Antibody substitutions at the surface of a Hymenobacter KTSC domain

Let us begin with a tryptophan, the only one in our target, a KTSC domain-containing protein from Hymenobacter. It sits on a helix beside a stretch of strands, and an antibody Fv is modelled across both.

Here is the target: MPYSLQTFQSIPFEQQVTVVWNEGKYIATRYEEEDTVGLYHMDGGFFVELYYDSYQNKMVERTNSFSDPEGLEDYTPYVKLNDLM

And here is the starting antibody: VH: EVQLQESGPSLVKPSQTLSLTCSVTGDSIRRYNWSWIRKFPGNKLEYMGYILDDRLKDYHPSLKSRISITRDTSKNQYYLQLNSVTTEDTATYYCARRPFKYWGQGTSVTVSS VL: DIVLTQSPATLSVTPGDSVSLSCRASQSVGTLVHWYQQKSHESPRLLIKYASELESGIPSRFSGSGSGTDFTLSINSVETEDFGMYFCQQNYLGELTFGGGTKLEIK

A model of the two together, with the target as the first chain:
């Protein structure tokens, strides 16, 4: 069941998390002061970030989805270009 | 074709630590979500937890006090440790990759004196 | 915890019969229910994902339906290789639970 970016953005947050969790190819993690962020590549040709609460519970608190490669800039130290292919 | 294979002891004494290994071929464990699931003798399945990387992992709340999931990316393996086992931990243990299309064959573990 | 209740616990049928297996969730899970078959001495096999999407390589006699709290797995004309355990599983809000299973056995 490959989602387009538009369809993915239209489904509820909880379903977005489950779809990414089941269908996404994990690429990399980046770390922010309050968040751990997981980057995933989706079969529909777009990327999703899952923002995890970094304290006691690693619950996903929000998502960010995009198709523009500019969204990958924060991952340059952690992403091998060959891993995207 | 991703393949997963569990290995470890088939018999563990109560109060000891159960340690299992999942060996993965056909893909890198740096990718995807890798999980442990067990099936009890009454055919009940229990999701135990997952690992994405060393700092991004989580466990079923009933197990958090005694479970640890780790990985060794150089060996393409991930691991289950379950501390302080009792006879209630007797089960078949599976490693699985999300989506749960890819499962190992399962390894039967008995906890008994 | 979201509880999945499967019924019946055991279903005895003759090959060629058509059957329906029920999975009821204790709260709405949208369409985030998946179905597995497990035969003796085998690993679980994914049949249906997202309530109704047939997994690649699964025979078309299997189908799924439902949303919210009520879900059904249907097998049209059961074959001898279909006997075994069937589990539903939900992962709404990242919580993963399995139903108690339905045993499909030969009459």

Every structure and every change in binding that follows is computed, and none is measured. Numbering runs sequentially along each chain. Antibody residues are always called heavy or light; all others belong to the target.

At the outset, the light chain lies along the helix from Glu14 to Glu23, while heavy CDR-H3 meets Trp21 and Asn22. Heavy CDR-H1 and CDR-H2 cover the strands, including Lys25, Tyr26, Tyr31 and Tyr52. We compare each mutant with the reference, the best design so far.

1. Light G30P, in CDR-L1, likely makes the antibody a looser binder than the reference. The glycine has no steady target contact, and the mutant cannot be placed with confidence. Contacts offer no explanation, though proline may restrict a loop that needs glycine's freedom. We keep the reference.

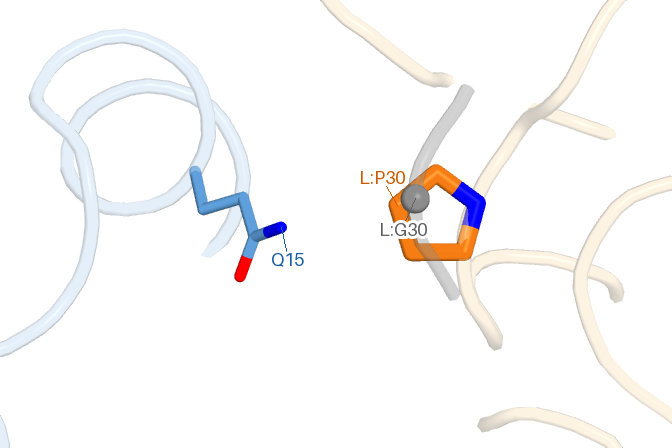
Light G30P near target Gln15, with the old side chain gray, the new one orange and target residues blue, as in all close-ups. Each close-up shows one of several predicted models, with close polar atoms joined by dashes; some don't hold up in repeat predictions, and the text doesn't count them.

2. Should heavy Y50R be adopted, the target is expected to be held more weakly. This CDR-H2 tyrosine only grazes Tyr52, and the arginine mutant has no reliable pose. A flexible, charged side chain may be a poor replacement for a ring here. The tyrosine stays.

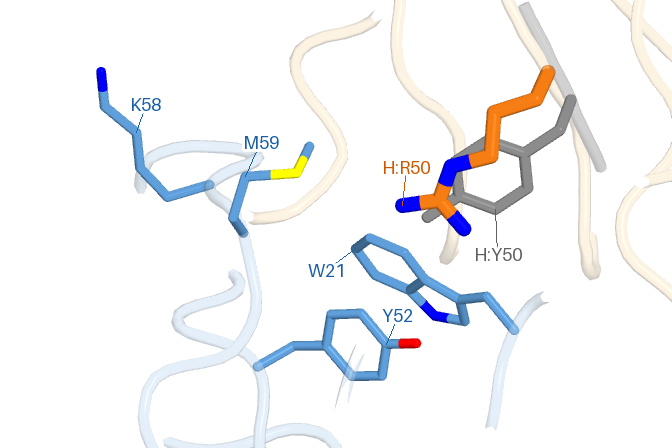
Heavy Y50R with target Trp21, Tyr52, Lys58 and Met59.

3. After light Y50L, predicted affinity is reduced. This tyrosine, in CDR-L2, packs against Val19 and Glu23 and hydrogen-bonds to Glu23. Leucine is hydrophobic but cannot supply that bond or the flat ring, which plausibly explains why no convincing complex emerges. We set it aside.

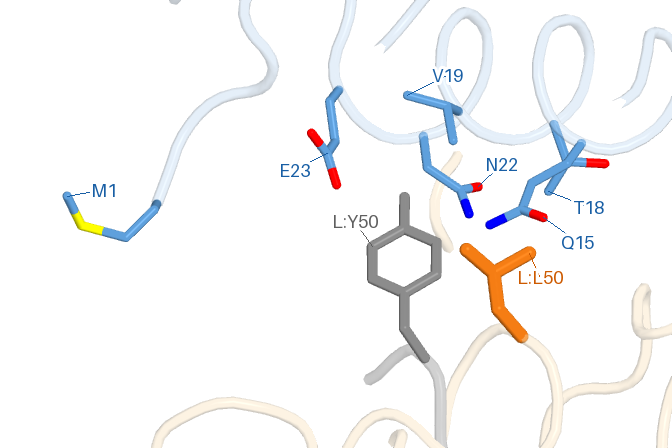
Light Y50L with target Met1, Gln15, Thr18, Val19, Asn22 and Glu23.

4. In the model, binding of the light E53Y mutant is impaired. The CDR-L2 glutamate just brushes Met1, and with tyrosine the pose is uncertain. So faint a contact does not account for the loss. The glutamate remains.

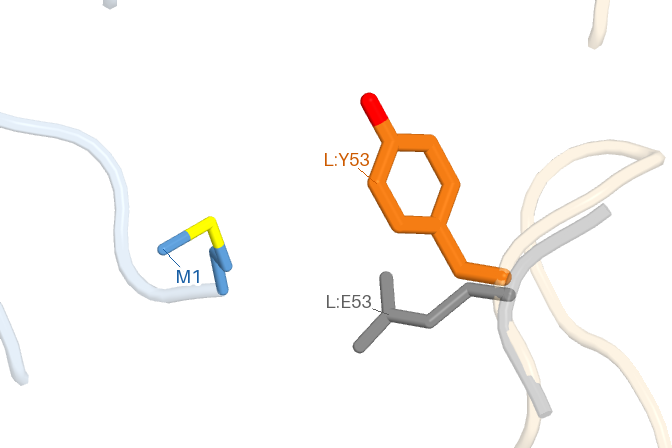
Light E53Y beside target Met1.

5. The heavy Y32I mutant looks, by prediction, like a worse binder than the reference. The CDR-H1 tyrosine rests against Lys25, whereas the isoleucine mutant finds no dependable placement. A broad aromatic face probably suits lysine's long side chain better than a short, branched one does. The reference stands.

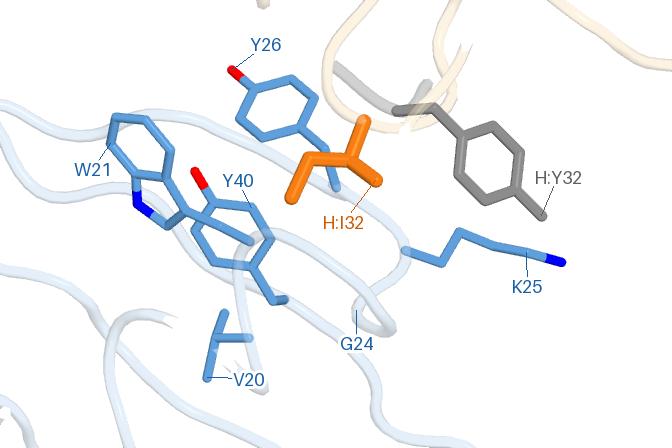
Heavy Y32I with target Val20, Trp21, Gly24, Lys25, Tyr26 and Tyr40.

6. Heavy R31S likely leaves the antibody neither tighter nor looser. The CDR-H1 arginine packs on Lys25, bringing like charges together. Serine keeps the packing, removes that repulsion and hydrogen-bonds to the Tyr26 backbone, while light Leu32 picks up Glu14. Tidier chemistry brings no clear gain, so we retain arginine.

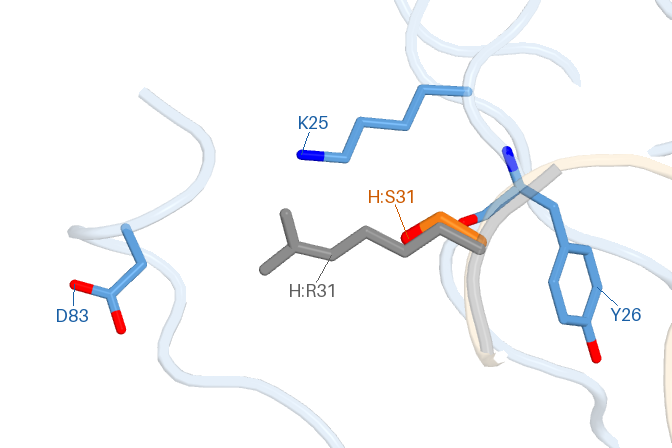
Heavy R31S with target Lys25, Tyr26 and Asp83.

7. With heavy Y32D, we expect the target to be held more weakly. Aspartate could in principle pair with Lys25, but the tyrosine's packing is given up and no trustworthy pose results. Together with the isoleucine mutant, this suggests that the ring matters more than hydrophobicity or opposite charge alone. Tyrosine stays.

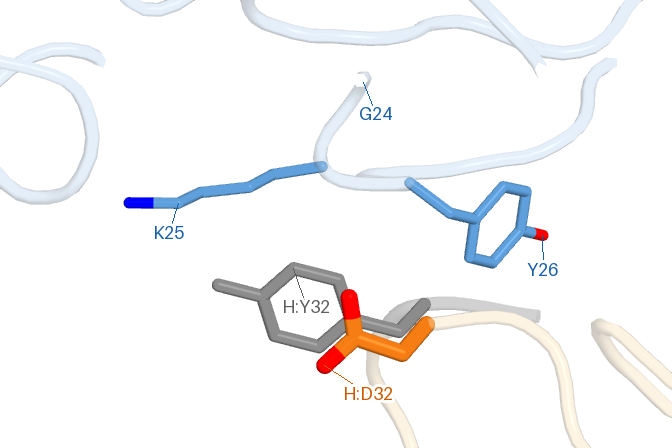
Heavy Y32D with target Gly24, Lys25 and Tyr26.

8. Light Y92F reduces computed affinity. The CDR-L3 tyrosine packs on Glu14, and phenylalanine leaves the complex poorly defined. Only the hydroxyl is removed, yet it makes no evident hydrogen bond to the target, so the contacts leave this unexplained. We do not take it forward.

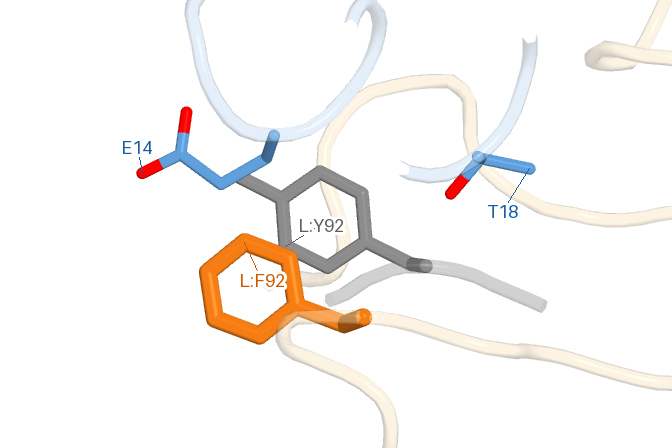
Light Y92F with target Glu14 and Thr18.

9. Binding is also predicted to be impaired for light Y92V. Valine removes the ring that lies against Glu14, and again the placement is unreliable. Since phenylalanine fares badly too, size cannot be the whole story; perhaps this acidic neighbour favors a ring with a polar tip. The reference is unchanged.

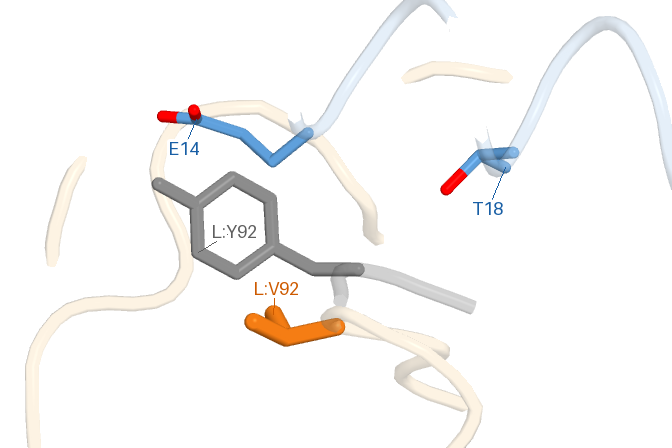
Light Y92V with target Glu14 and Thr18.

10. The heavy P99G mutant is modelled as a better binder than the reference. The CDR-H3 proline packs on Asn22, which glycine scarcely reaches, and heavy Leu52 loses Tyr40. But heavy Arg31 gains a backbone-to-backbone hydrogen bond with Tyr26, and heavy Asp58 packs against Lys58 and forms a salt bridge with it. A more flexible loop may let the heavy chain settle differently. This becomes our reference.

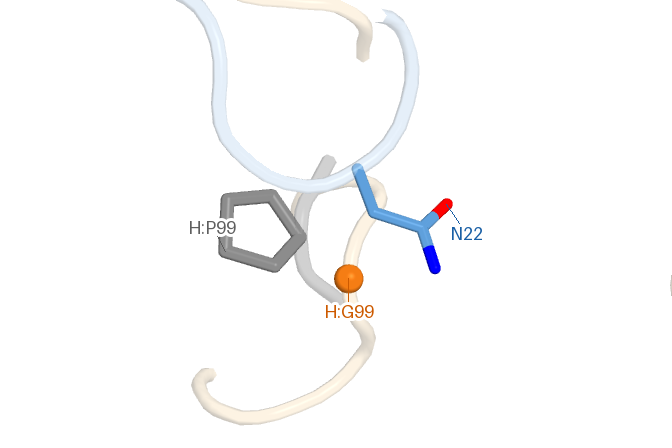
Heavy P99G beside target Asn22.

11. Light L96V, in CDR-L3, likely makes no difference to binding. Neither side chain contacts the target steadily. Elsewhere, heavy Tyr50 gains Trp21 and heavy Asp53 packs on Tyr26, while heavy Arg98 loses Asn22. These shifts may simply cancel, and we keep leucine.

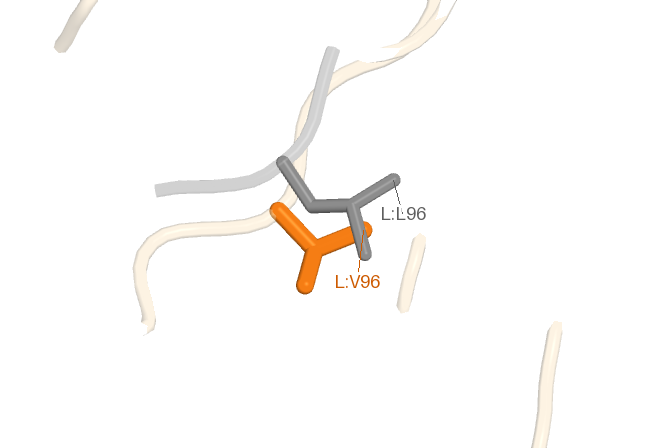
Light L96V, with no target residue close enough to be drawn.

12. Should light L93I be adopted, the target is predicted to be held about equally tightly. The CDR-L3 leucine packs on Glu14; isoleucine gives that up and only skims Met59, while heavy Leu52 recovers Tyr40. The position seems to tolerate either shape, and leucine remains.

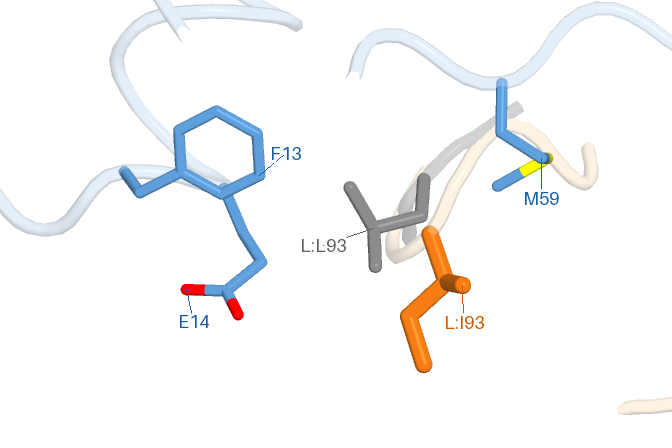
Light L93I with target Phe13, Glu14 and Met59.

13. After light L32K, predicted affinity falls sharply. The CDR-L1 leucine packs against Gln15 and Thr18 on the helix, and the lysine mutant yields no credible pose. Although Glu14 is nearby, burying a charge in place of that nonpolar contact is probably costly. We keep leucine.

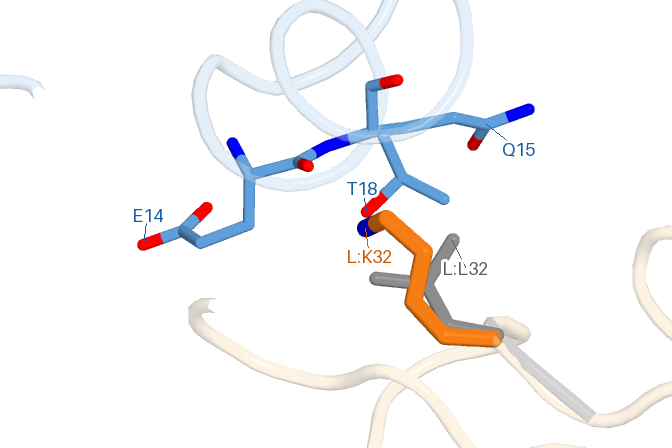
Light L32K, laid onto the earlier design's pose, with target Glu14, Gln15 and Thr18.

14. Computed binding improves for the heavy R98I mutant. In CDR-H3, arginine and isoleucine both pack on Trp21 and Asn22. With isoleucine, though, heavy Asn33 and heavy Tyr50 also close against Trp21, and heavy Asn33 hydrogen-bonds to its backbone. Heavy Asp58 loses its packing and salt bridge with Lys58, and heavy Lys64 moves clear of that same positive charge. A compact, uncharged side chain seems to let its neighbours gather around the tryptophan. We adopt it alongside heavy P99G.

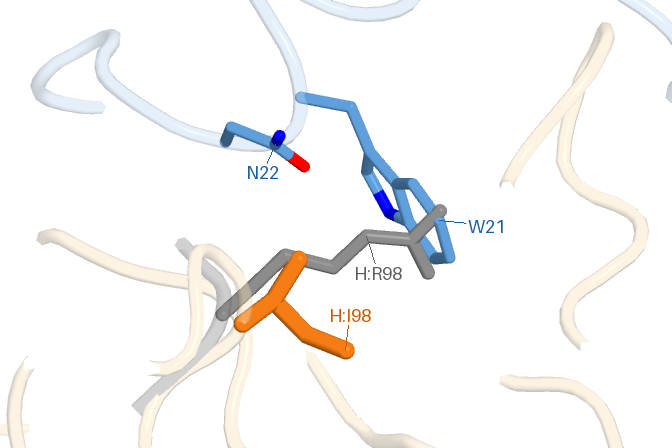
Heavy R98I with target Trp21 and Asn22.

15. The light G94M mutant looks like a better binder than the reference in the prediction. This CDR-L3 glycine hardly reaches Trp21, whereas methionine packs on both Val17 and Trp21, and light Asn91 regains packing on Thr18. The flexible, nonpolar side chain presumably fills vacant space against the helix. It joins the reference.

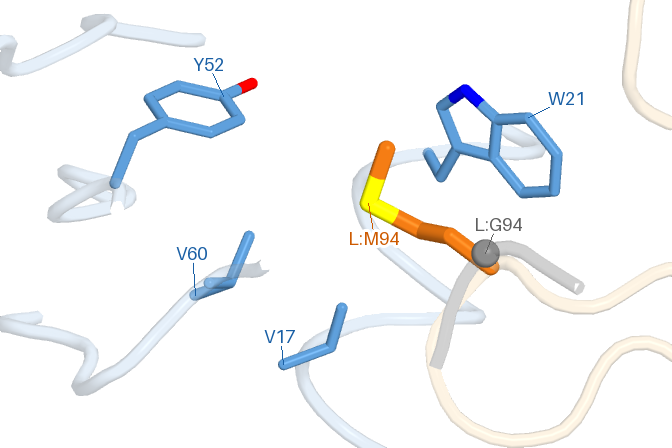
Light G94M with target Val17, Trp21, Tyr52 and Val60.

16. Heavy R30T likely gives neither a tighter nor a looser binder. At this CDR-H1 position, arginine and threonine both merely graze Tyr26, so the side chain appears to contribute little. We leave the arginine in place.

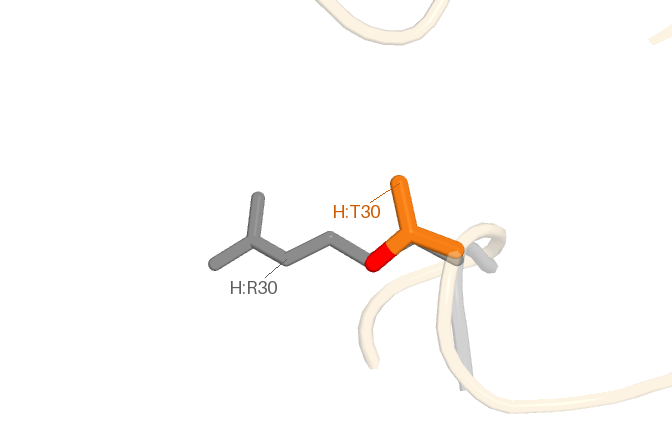
Heavy R30T, with no target residue close enough to be drawn.

17. With heavy D53V, the modelled hold on the target weakens. This CDR-H2 aspartate initially hydrogen-bonds to Tyr26 and Thr29, but in the current reference it touches them only lightly. Valine packs on Tyr26, while heavy Leu52 shifts from Tyr26 to Trp21, heavy Arg55 loses Tyr31, and light Leu93 loses Phe13. The new contact seems to come at the expense of the surrounding fit. We keep aspartate.

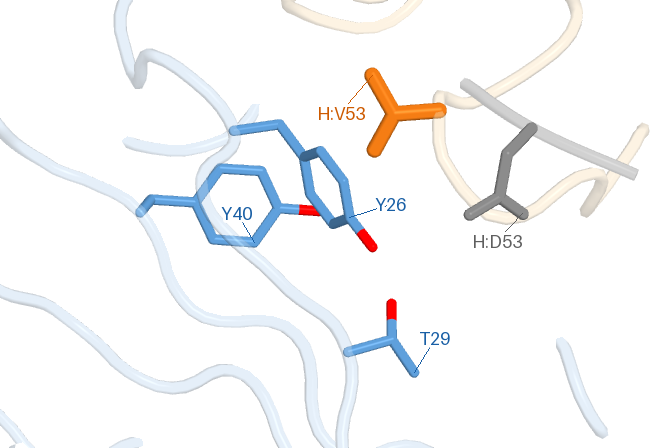
Heavy D53V with target Tyr26, Thr29 and Tyr40.

The best design therefore carries heavy P99G, heavy R98I and light G94M. It is predicted to bind far better than the starting antibody, with moderate confidence in its interface.

Here is its sequence: VH: EVQLQESGPSLVKPSQTLSLTCSVTGDSIRRYNWSWIRKFPGNKLEYMGYILDDRLKDYHPSLKSRISITRDTSKNQYYLQLNSVTTEDTATYYCARIGFKYWGQGTSVTVSS VL: DIVLTQSPATLSVTPGDSVSLSCRASQSVGTLVHWYQQKSHESPRLLIKYASELESGIPSRFSGSGSGTDFTLSINSVETEDFGMYFCQQNYLMELTFGGGTKLEIK

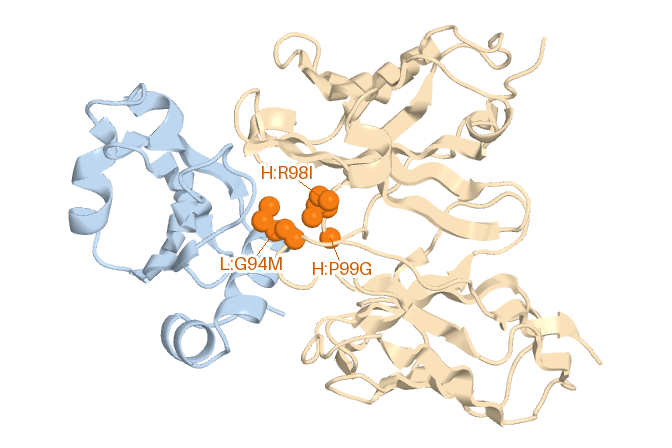
The whole final complex, with the target pale blue, the antibody pale orange and side chains that differ from the start as orange spheres.

So what does this target want? The predictions favor surrounding Trp21 with uncharged side chains. Heavy Ile98 and light Met94 pack there, joined by heavy Asn33, heavy Tyr50 and light Leu96, with glycine preferred to proline at heavy 99.

Along the rest of the helix, they favor nonpolar light Leu32 against Gln15 and Thr18, and tyrosines at light 92 against Glu14 and at light 50 against Val19 and Glu23. Polar partners complete this face: light Tyr50 and light Asn91 hydrogen-bond to Asn22, and light Tyr50 and light Lys49 engage Glu23 through a hydrogen bond and a salt bridge.

On the strand side, the predictions favor heavy Tyr32 against Lys25 and aspartate over valine at heavy 53. Heavy Leu52, heavy Arg55 and heavy Leu56 cover Tyr26, Tyr31 and Tyr52, and heavy Asp58 again pairs with Lys58, though we have no substitutions that test these directly. Heavy 30, heavy 31, light 93 and light 96 tolerate the alternatives tried.

The predictions argue against replacing the interface tyrosines, putting proline at light 30 or tyrosine at light 53, and trading established packing for a hoped-for charge pair, above all with lysine at light 32.